Researcher: The target is the Entamoeba protein Abitram, or possibly one domain of it: MEEDSKEKEQLKFPNFLQRYTTQYYVPNIDDHQYYDQYMFDHSNGLVIMGIAQCHPACKAKEISIQIVVDQGNNRPVKGKHKTNAIKLKSKTVIVKITADGVEYPIYAGCSGKLIELNEELLKNPSLIKNESEGKGFIAIIQRSTTGKVDEIKAMNLKDYCMLRNIEVPKYIPLPVANEEYDIDDYS

The starting design is a 67-residue minibinder: MSEKEKIKKELVEKMEELMEEKNVSESLRRLLRRLYLYDENGNLKKLPAKTKEAADIFIDDFEEFID

Folding the sequences together gives this model.
Amino acid sequence: MEEDSKEKEQLKFPNFLQRYTTQYYVPNIDDHQYYDQYMFDHSNGLVIMGIAQCHPACKAKEISIQIVVDQGNNRPVKGKHKTNAIKLKSKTVIVKITADGVEYPIYAGCSGKLIELNEELLKNPSLIKNESEGKGFIAIIQRSTTGKVDEIKAMNLKDYCMLRNIEVPKYIPLPVANEEYDIDDYS
Amino acid sequence: MSEKEKIKKELVEKMEELMEEKNVSESLRRLLRRLYLYDENGNLKKLPAKTKEAADIFIDDFEEFID
């Protein structure tokens, strides 16, 4: 009853990207507490990934983002073939975020093909300060394994909330979301 | 046209209208199109809305997100 909305205000109702995906988190990346990333796995085979809101970079005053993954693929044949999607492994560094002088490598988290980097975030890195798990996502990845997020110890939402001592968000049942959640996972 | 096909087309049209009306950034429009509207070949995706009522709820959630 008084579990009270103050402690849960940071756990707003899930946003549009969260409501229609299965949320996974990878906590404590590189053995640093709170260096957490998320992977929101959509049944259509796309993964939206970024840093969790508790990540230290989200609290920084000065933030910049450097694309790394392009530097690893300096094949000269790009452009005309346009279909040369960048292949990712779970440990592939996609970008580096520099936040108040500290560099954070951001890993793909799953195997697959890089579909898009969030150009709005690259132009306005401050989006991660309050919208990191929404409009401030980092990348879209087409995963290569059916229904499986990479083995780098991703946690489901329930286990992640337990680890971080946050209340699991209550999804108010939607006529569509409740009915279709599991079925769309296996498309 | 089947009823489900009509609902899908109306949903897509409304989503595109809202993105235009709200001056959604091009980057965010591309994200939303890739996730929910079109596949890599430009074909309409399967949408998580089987009925008009479900589509209306989906649109309300969408509009709140892009607002």

Where do they meet?

Modeller: The binder's second and third helices lie against a target surface that includes helical Phe16, Leu17 and Tyr20 and strand residues His42, Ile48 and Ile140. Nearby are the target's charged Arg19, Glu116 and Glu119. The structures here are computed, so every effect on binding is a prediction rather than a measurement.

Researcher: What happens with R34K, N43E and K45Q together?

Modeller: This mutant is a better predicted binder and becomes the parent. In helix 2, Lys34 keeps the arginine's positive charge, its salt bridge to target Glu116 and its packing against Ile115. In the binder's loop, position 43 has no lasting contact either way, and position 45 only grazes target Asn44. The pose shifts, but the contacts don't explain the gain or single out a substitution.

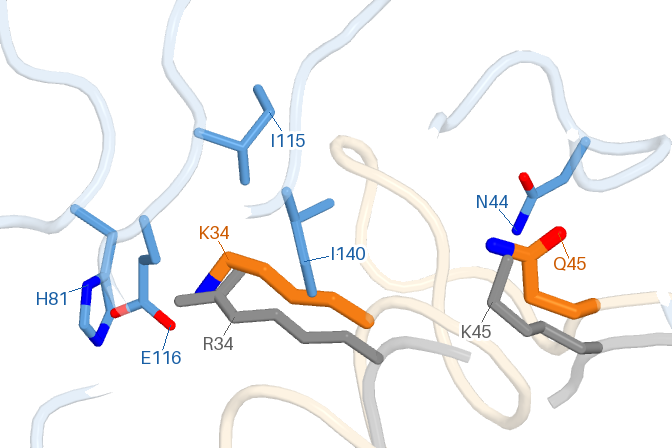
R34K and K45Q near target Asn44, Ile115 and Glu116, with old side chains gray, new ones orange and target residues blue. Only one of the repeated predictions is pictured each time, with dashes for its possible hydrogen bonds; a bond that most other predictions lack is treated as absent in the text.

Researcher: And K46S, L47I and D67Q, in the loop and at the C-terminus?

Modeller: The mutant is inferior by the score, so the parent stays. Binder position 46 makes no stable contact before or after, position 47 loses a faint touch on target Tyr186, and Gln67 keeps the backbone hydrogen bond to target Lys135. Elsewhere, binder Tyr36 and Pro48 gain contacts, but Lys34 loses its salt bridge to target Glu116, which may contribute to the drop.

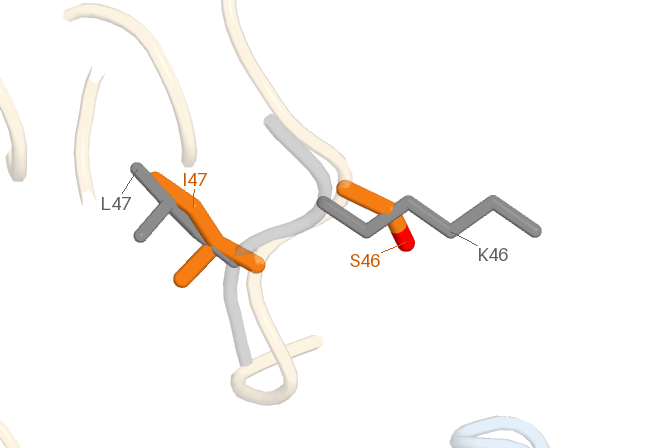
K46S and L47I, with the old binder laid onto the new pose and no target residue close enough to draw.

Researcher: How about Y36F with D67N?

Modeller: That gives a poorer predicted binder, and neither is kept. Binder Tyr36, in helix 2, rests against target Phe16, Tyr20 and His42. Phenylalanine, lacking the hydroxyl, keeps Phe16 and Tyr20 but loses His42, while Asn67 still bonds to target Lys135 through the backbone. The lost contact could matter, though the two substitutions can't be separated here.

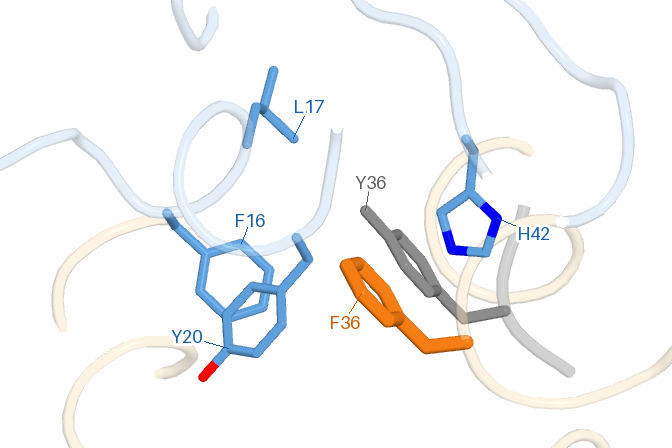
Y36F beside target Phe16, Leu17, Tyr20 and His42.

Researcher: What does L35V do in helix 2?

Modeller: It is superior by the score and is carried forward. Leucine packs against target Leu46 and Ile48. The shorter, branched valine keeps both, adds His42 and Ile140, and makes a backbone hydrogen bond to Asn44. The pose shifts, bringing binder Tyr36 onto target Leu17 and Ile48, although some contacts elsewhere go. A compact side chain probably lets the helix settle more snugly against the target's strands.

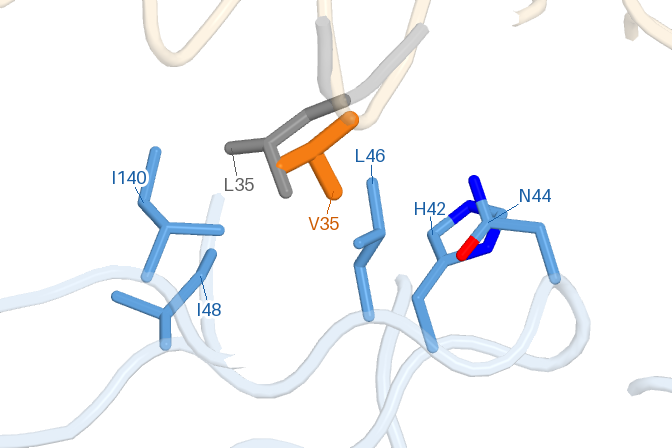
L35V among target His42, Asn44, Leu46, Ile48 and Ile140.

Researcher: What about L31A in helix 2 with F58M in helix 3?

Modeller: Predicted binding improves, making this mutant the parent. Binder Leu31 touches target Ile48, Phe137 and Ile140, whereas alanine reaches only Phe137. Met58 lies against target Phe16 and Tyr20 just as the phenylalanine does, and binder Met15 now meets Phe16 too. Flexible methionine may fit around those rings more easily, but this pair alone can't assign the credit.

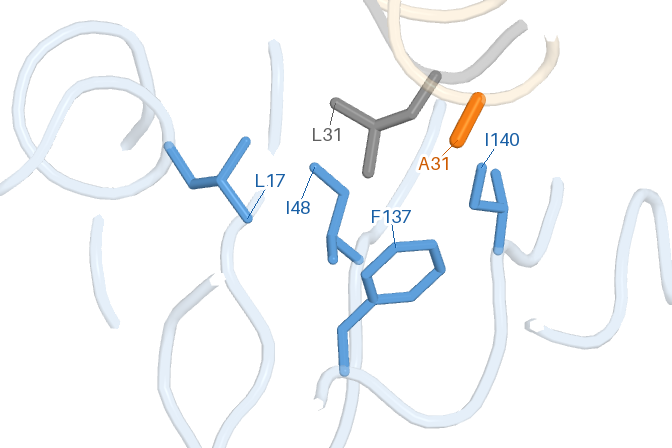
L31A facing target Leu17, Ile48, Phe137 and Ile140.

Researcher: How does F62Q fare, further along helix 3?

Modeller: It is a far poorer predicted binder and is dropped. Binder Phe62 packs against target Phe16, and with glutamine there the complex has no reliable predicted arrangement. A polar amide is likely a poor replacement for a ring on this greasy surface, and it might also unsettle the binder's own fold.

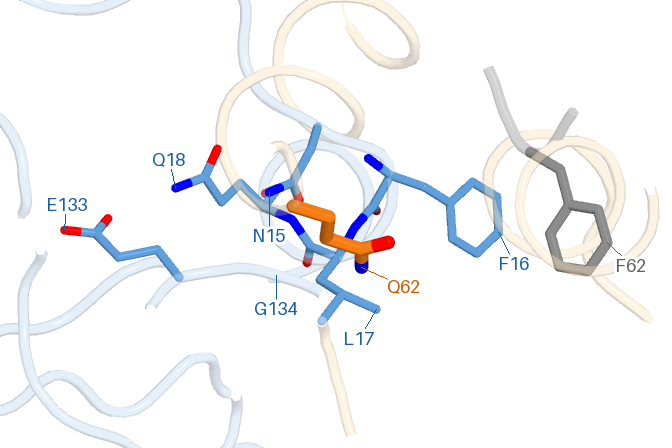
F62Q laid onto the parent's pose, near target Asn15, Phe16, Leu17 and Gly134.

Researcher: What about Y36F alone, on the present parent?

Modeller: This time the mutant is superior by the score, and Phe36 is kept. Binder Tyr36 is by now surrounded by target Phe16, Leu17, Tyr20, Thr21, His42 and Ile48, and hydrogen-bonds to the Leu17 backbone. Phenylalanine gives up that bond but retains all the packing, so this largely nonpolar pocket may prefer a ring without a hydroxyl. The earlier mutant had a different pose and also carried D67N, and either could account for the reversal.

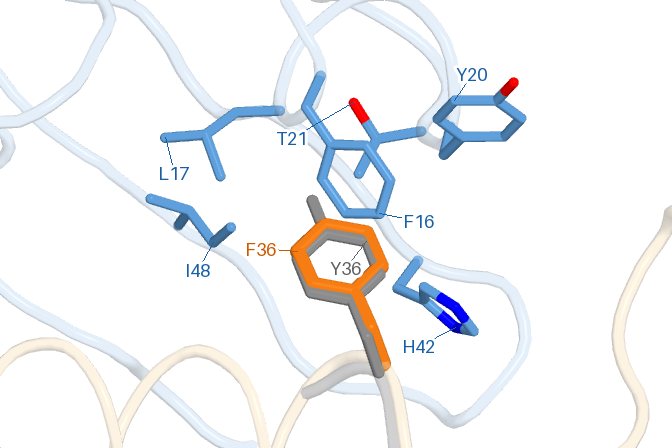
Y36F surrounded by target Phe16, Leu17, Tyr20, Thr21, His42 and Ile48.

Researcher: And F36V at that same position?

Modeller: By the score it is greatly inferior, so Phe36 stays. Valine reaches only target Phe16 and Tyr20, losing Leu17, Thr21, His42 and Ile48. Neighbouring binder Val35 also loses its hold on target Asn44 and Ile140, and new contacts from binder Ser27 and Lys34 don't compensate. Being hydrophobic seems insufficient here without the bulk to fill the pocket.

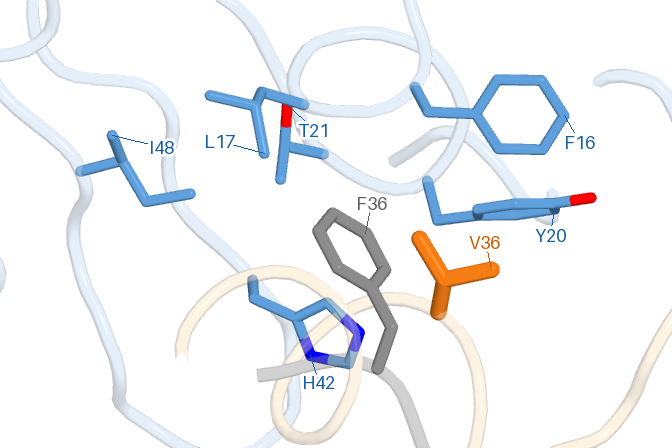
F36V with target Phe16, Leu17, Tyr20, Thr21, His42 and Ile48.

Researcher: Does D67S change anything?

Modeller: Predicted binding is about the same, and the parent keeps Asp67. The binder's terminal residue hydrogen-bonds to target Lys135 through the backbone, which serine does equally well. Its side chain appears to matter little in this exchange.

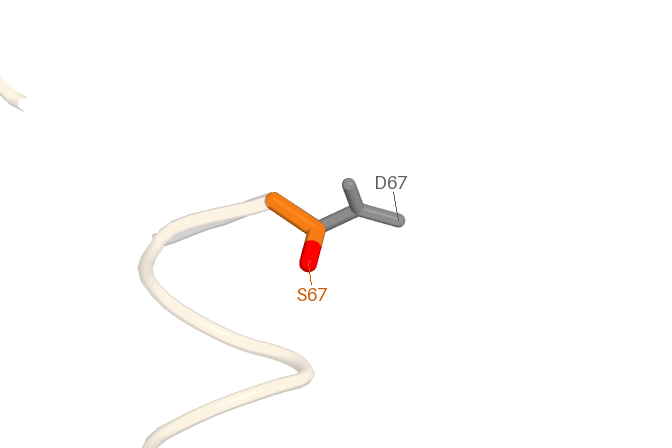
D67S, with no target residue close enough to draw.

Researcher: What if A31L restores the leucine?

Modeller: The mutant is roughly level by the score, so Ala31 remains. Leucine regains target Ile48 and Ile140 alongside Phe137, yet the extra packing brings no clear benefit. Since either residue serves here, the earlier paired gain may owe more to F58M, although the parent has changed since then.

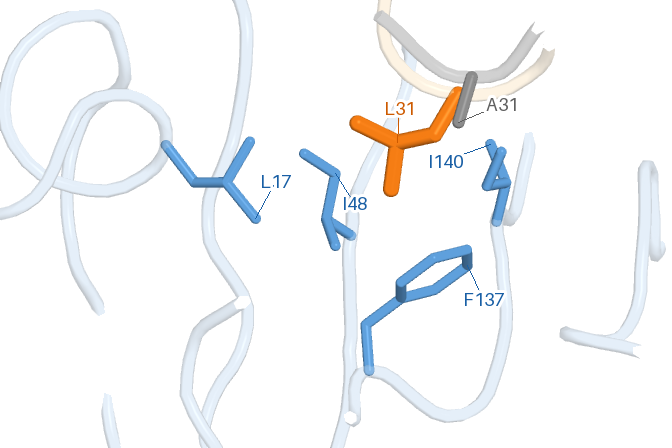
A31L next to target Leu17, Ile48, Phe137 and Ile140.

Researcher: What comes of V35R?

Modeller: A much poorer predicted binder, which is not carried forward. Binder Val35 nestles against target His42, Ile48 and Ile140, while the arginine mutant finds no dependable pose. A long, charged side chain probably can't be buried in this close, mostly nonpolar spot.

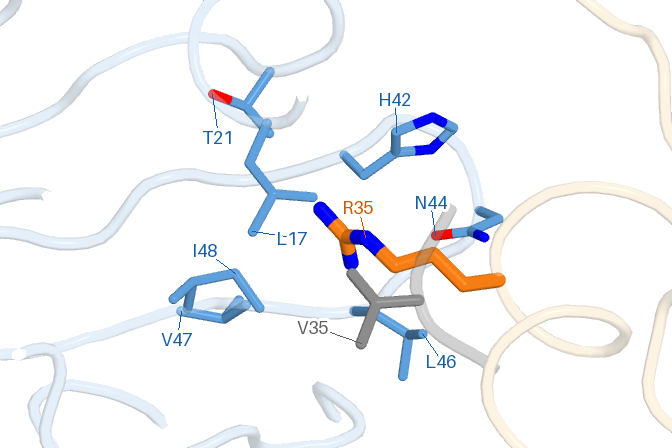
V35R near target His42, Asn44, Leu46 and Ile48.

Researcher: And the combination of L32K, I57Q and F62L?

Modeller: It is far inferior by the score, and the parent stands. In the parent, Leu32 of helix 2 just brushes target Leu17, Ile57 of helix 3 lies against target Leu174 and Pro175, and Phe62 meets target Phe16. The mutant can't be placed with confidence. Two hydrophobic side chains turn polar or charged and a ring disappears, so any of them could be responsible. The result fits a need for Phe62 without proving it.

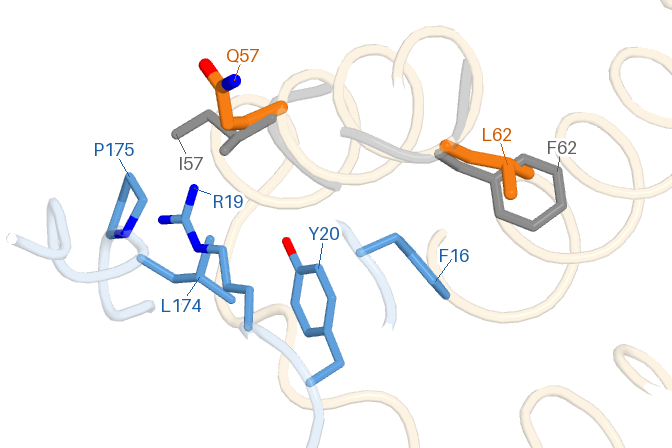
I57Q and F62L laid onto the parent's pose, near target Phe16, Arg19, Tyr20, Leu174 and Pro175.

Researcher: How do D61S and D67H compare with the parent?

Modeller: They leave predicted binding essentially unchanged and aren't kept. Binder Asp61, in helix 3, forms a salt bridge with target Arg19 and a hydrogen bond with Tyr20, while serine only skims that area. His67 preserves the backbone bond to target Lys135. Asp61's polar contacts thus look dispensable, perhaps because water competes for them, unless His67 hides a loss.

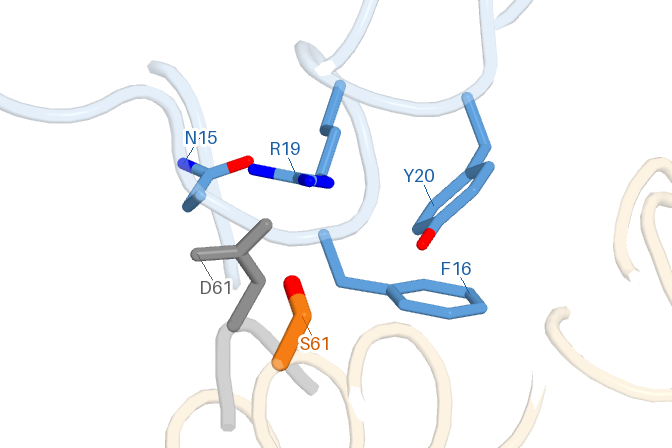
D61S beside target Asn15, Phe16, Arg19 and Tyr20.

Researcher: What about F65G and I66V, at the end of helix 3?

Modeller: Predicted binding falls sharply, so both are discarded. Binder Phe65 spreads across target Asn15, Phe16, Leu17, Gly134 and Lys135, whereas glycine hardly reaches Pro14 and Lys135. Position 66 only grazes target Lys135 with either residue. Losing the ring is the likelier cause, and glycine can also loosen a helix, but the substitution isn't tested alone.

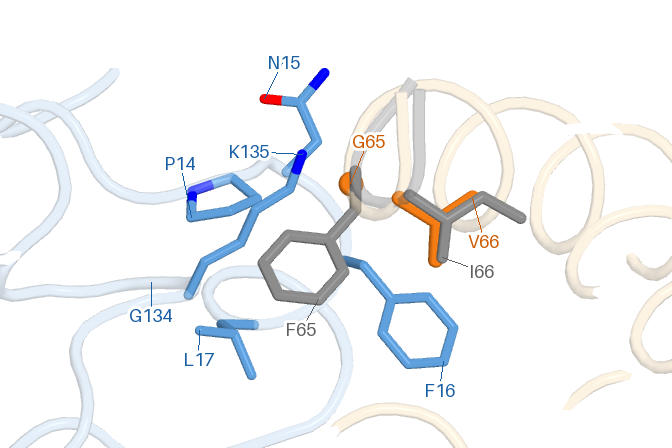
F65G and I66V near target Pro14, Asn15, Phe16, Leu17, Gly134 and Lys135.

Researcher: And V35E together with F36E?

Modeller: This mutant is inferior by a wide margin on the score and is set aside. Binder Val35 and Phe36 together cover the target surface from Phe16 and Tyr20 across to Ile48 and Ile140. With glutamates there, no trustworthy pose emerges, presumably because burying adjacent negative charges against these residues is too costly.

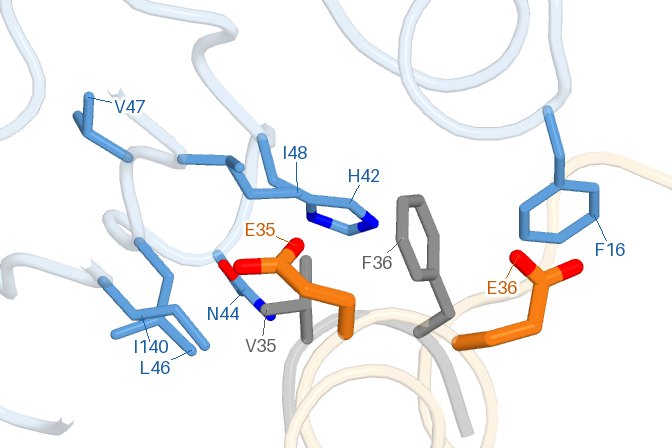
V35E and F36E laid onto the parent's pose, near target Phe16, His42, Ile48 and Ile140.

Researcher: Which design is best overall?

Modeller: The one carrying L31A, R34K, L35V, Y36F, N43E, K45Q and F58M. It is a far better predicted binder than the start, with a confidently modelled interface: MSEKEKIKKELVEKMEELMEEKNVSESLRRALRKVFLYDENGELQKLPAKTKEAADIMIDDFEEFID

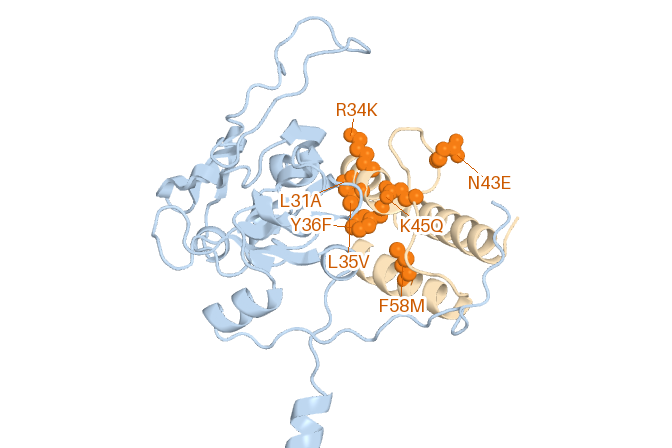
The whole final complex, with the target pale blue, the binder pale orange and side chains that differ from the start as orange spheres.

Researcher: So what does this target want from a binder?

Modeller: The predictions favor a well-fitted hydrophobic centre. That means compact valine at binder position 35, against target His42, Ile48 and Ile140, and phenylalanine at 36, filling the pocket beside target Phe16, Leu17 and Tyr20. They also favor keeping binder Phe62 and probably Phe65 against target Phe16, with methionine fitting well at 58.

Around that centre, the best design pairs binder Arg30 and Lys34 with target Glu116 and rests binder Ile57 on target Leu174 and Pro175, though none of these is tested alone. Binder position 31 accepts alanine or leucine, and 61 and 67 appear tolerant. The changes to avoid, by these predictions, are charge at 35 or 36, a small side chain at 36, a polar one at 62 and, most likely, removal of the ring at 65.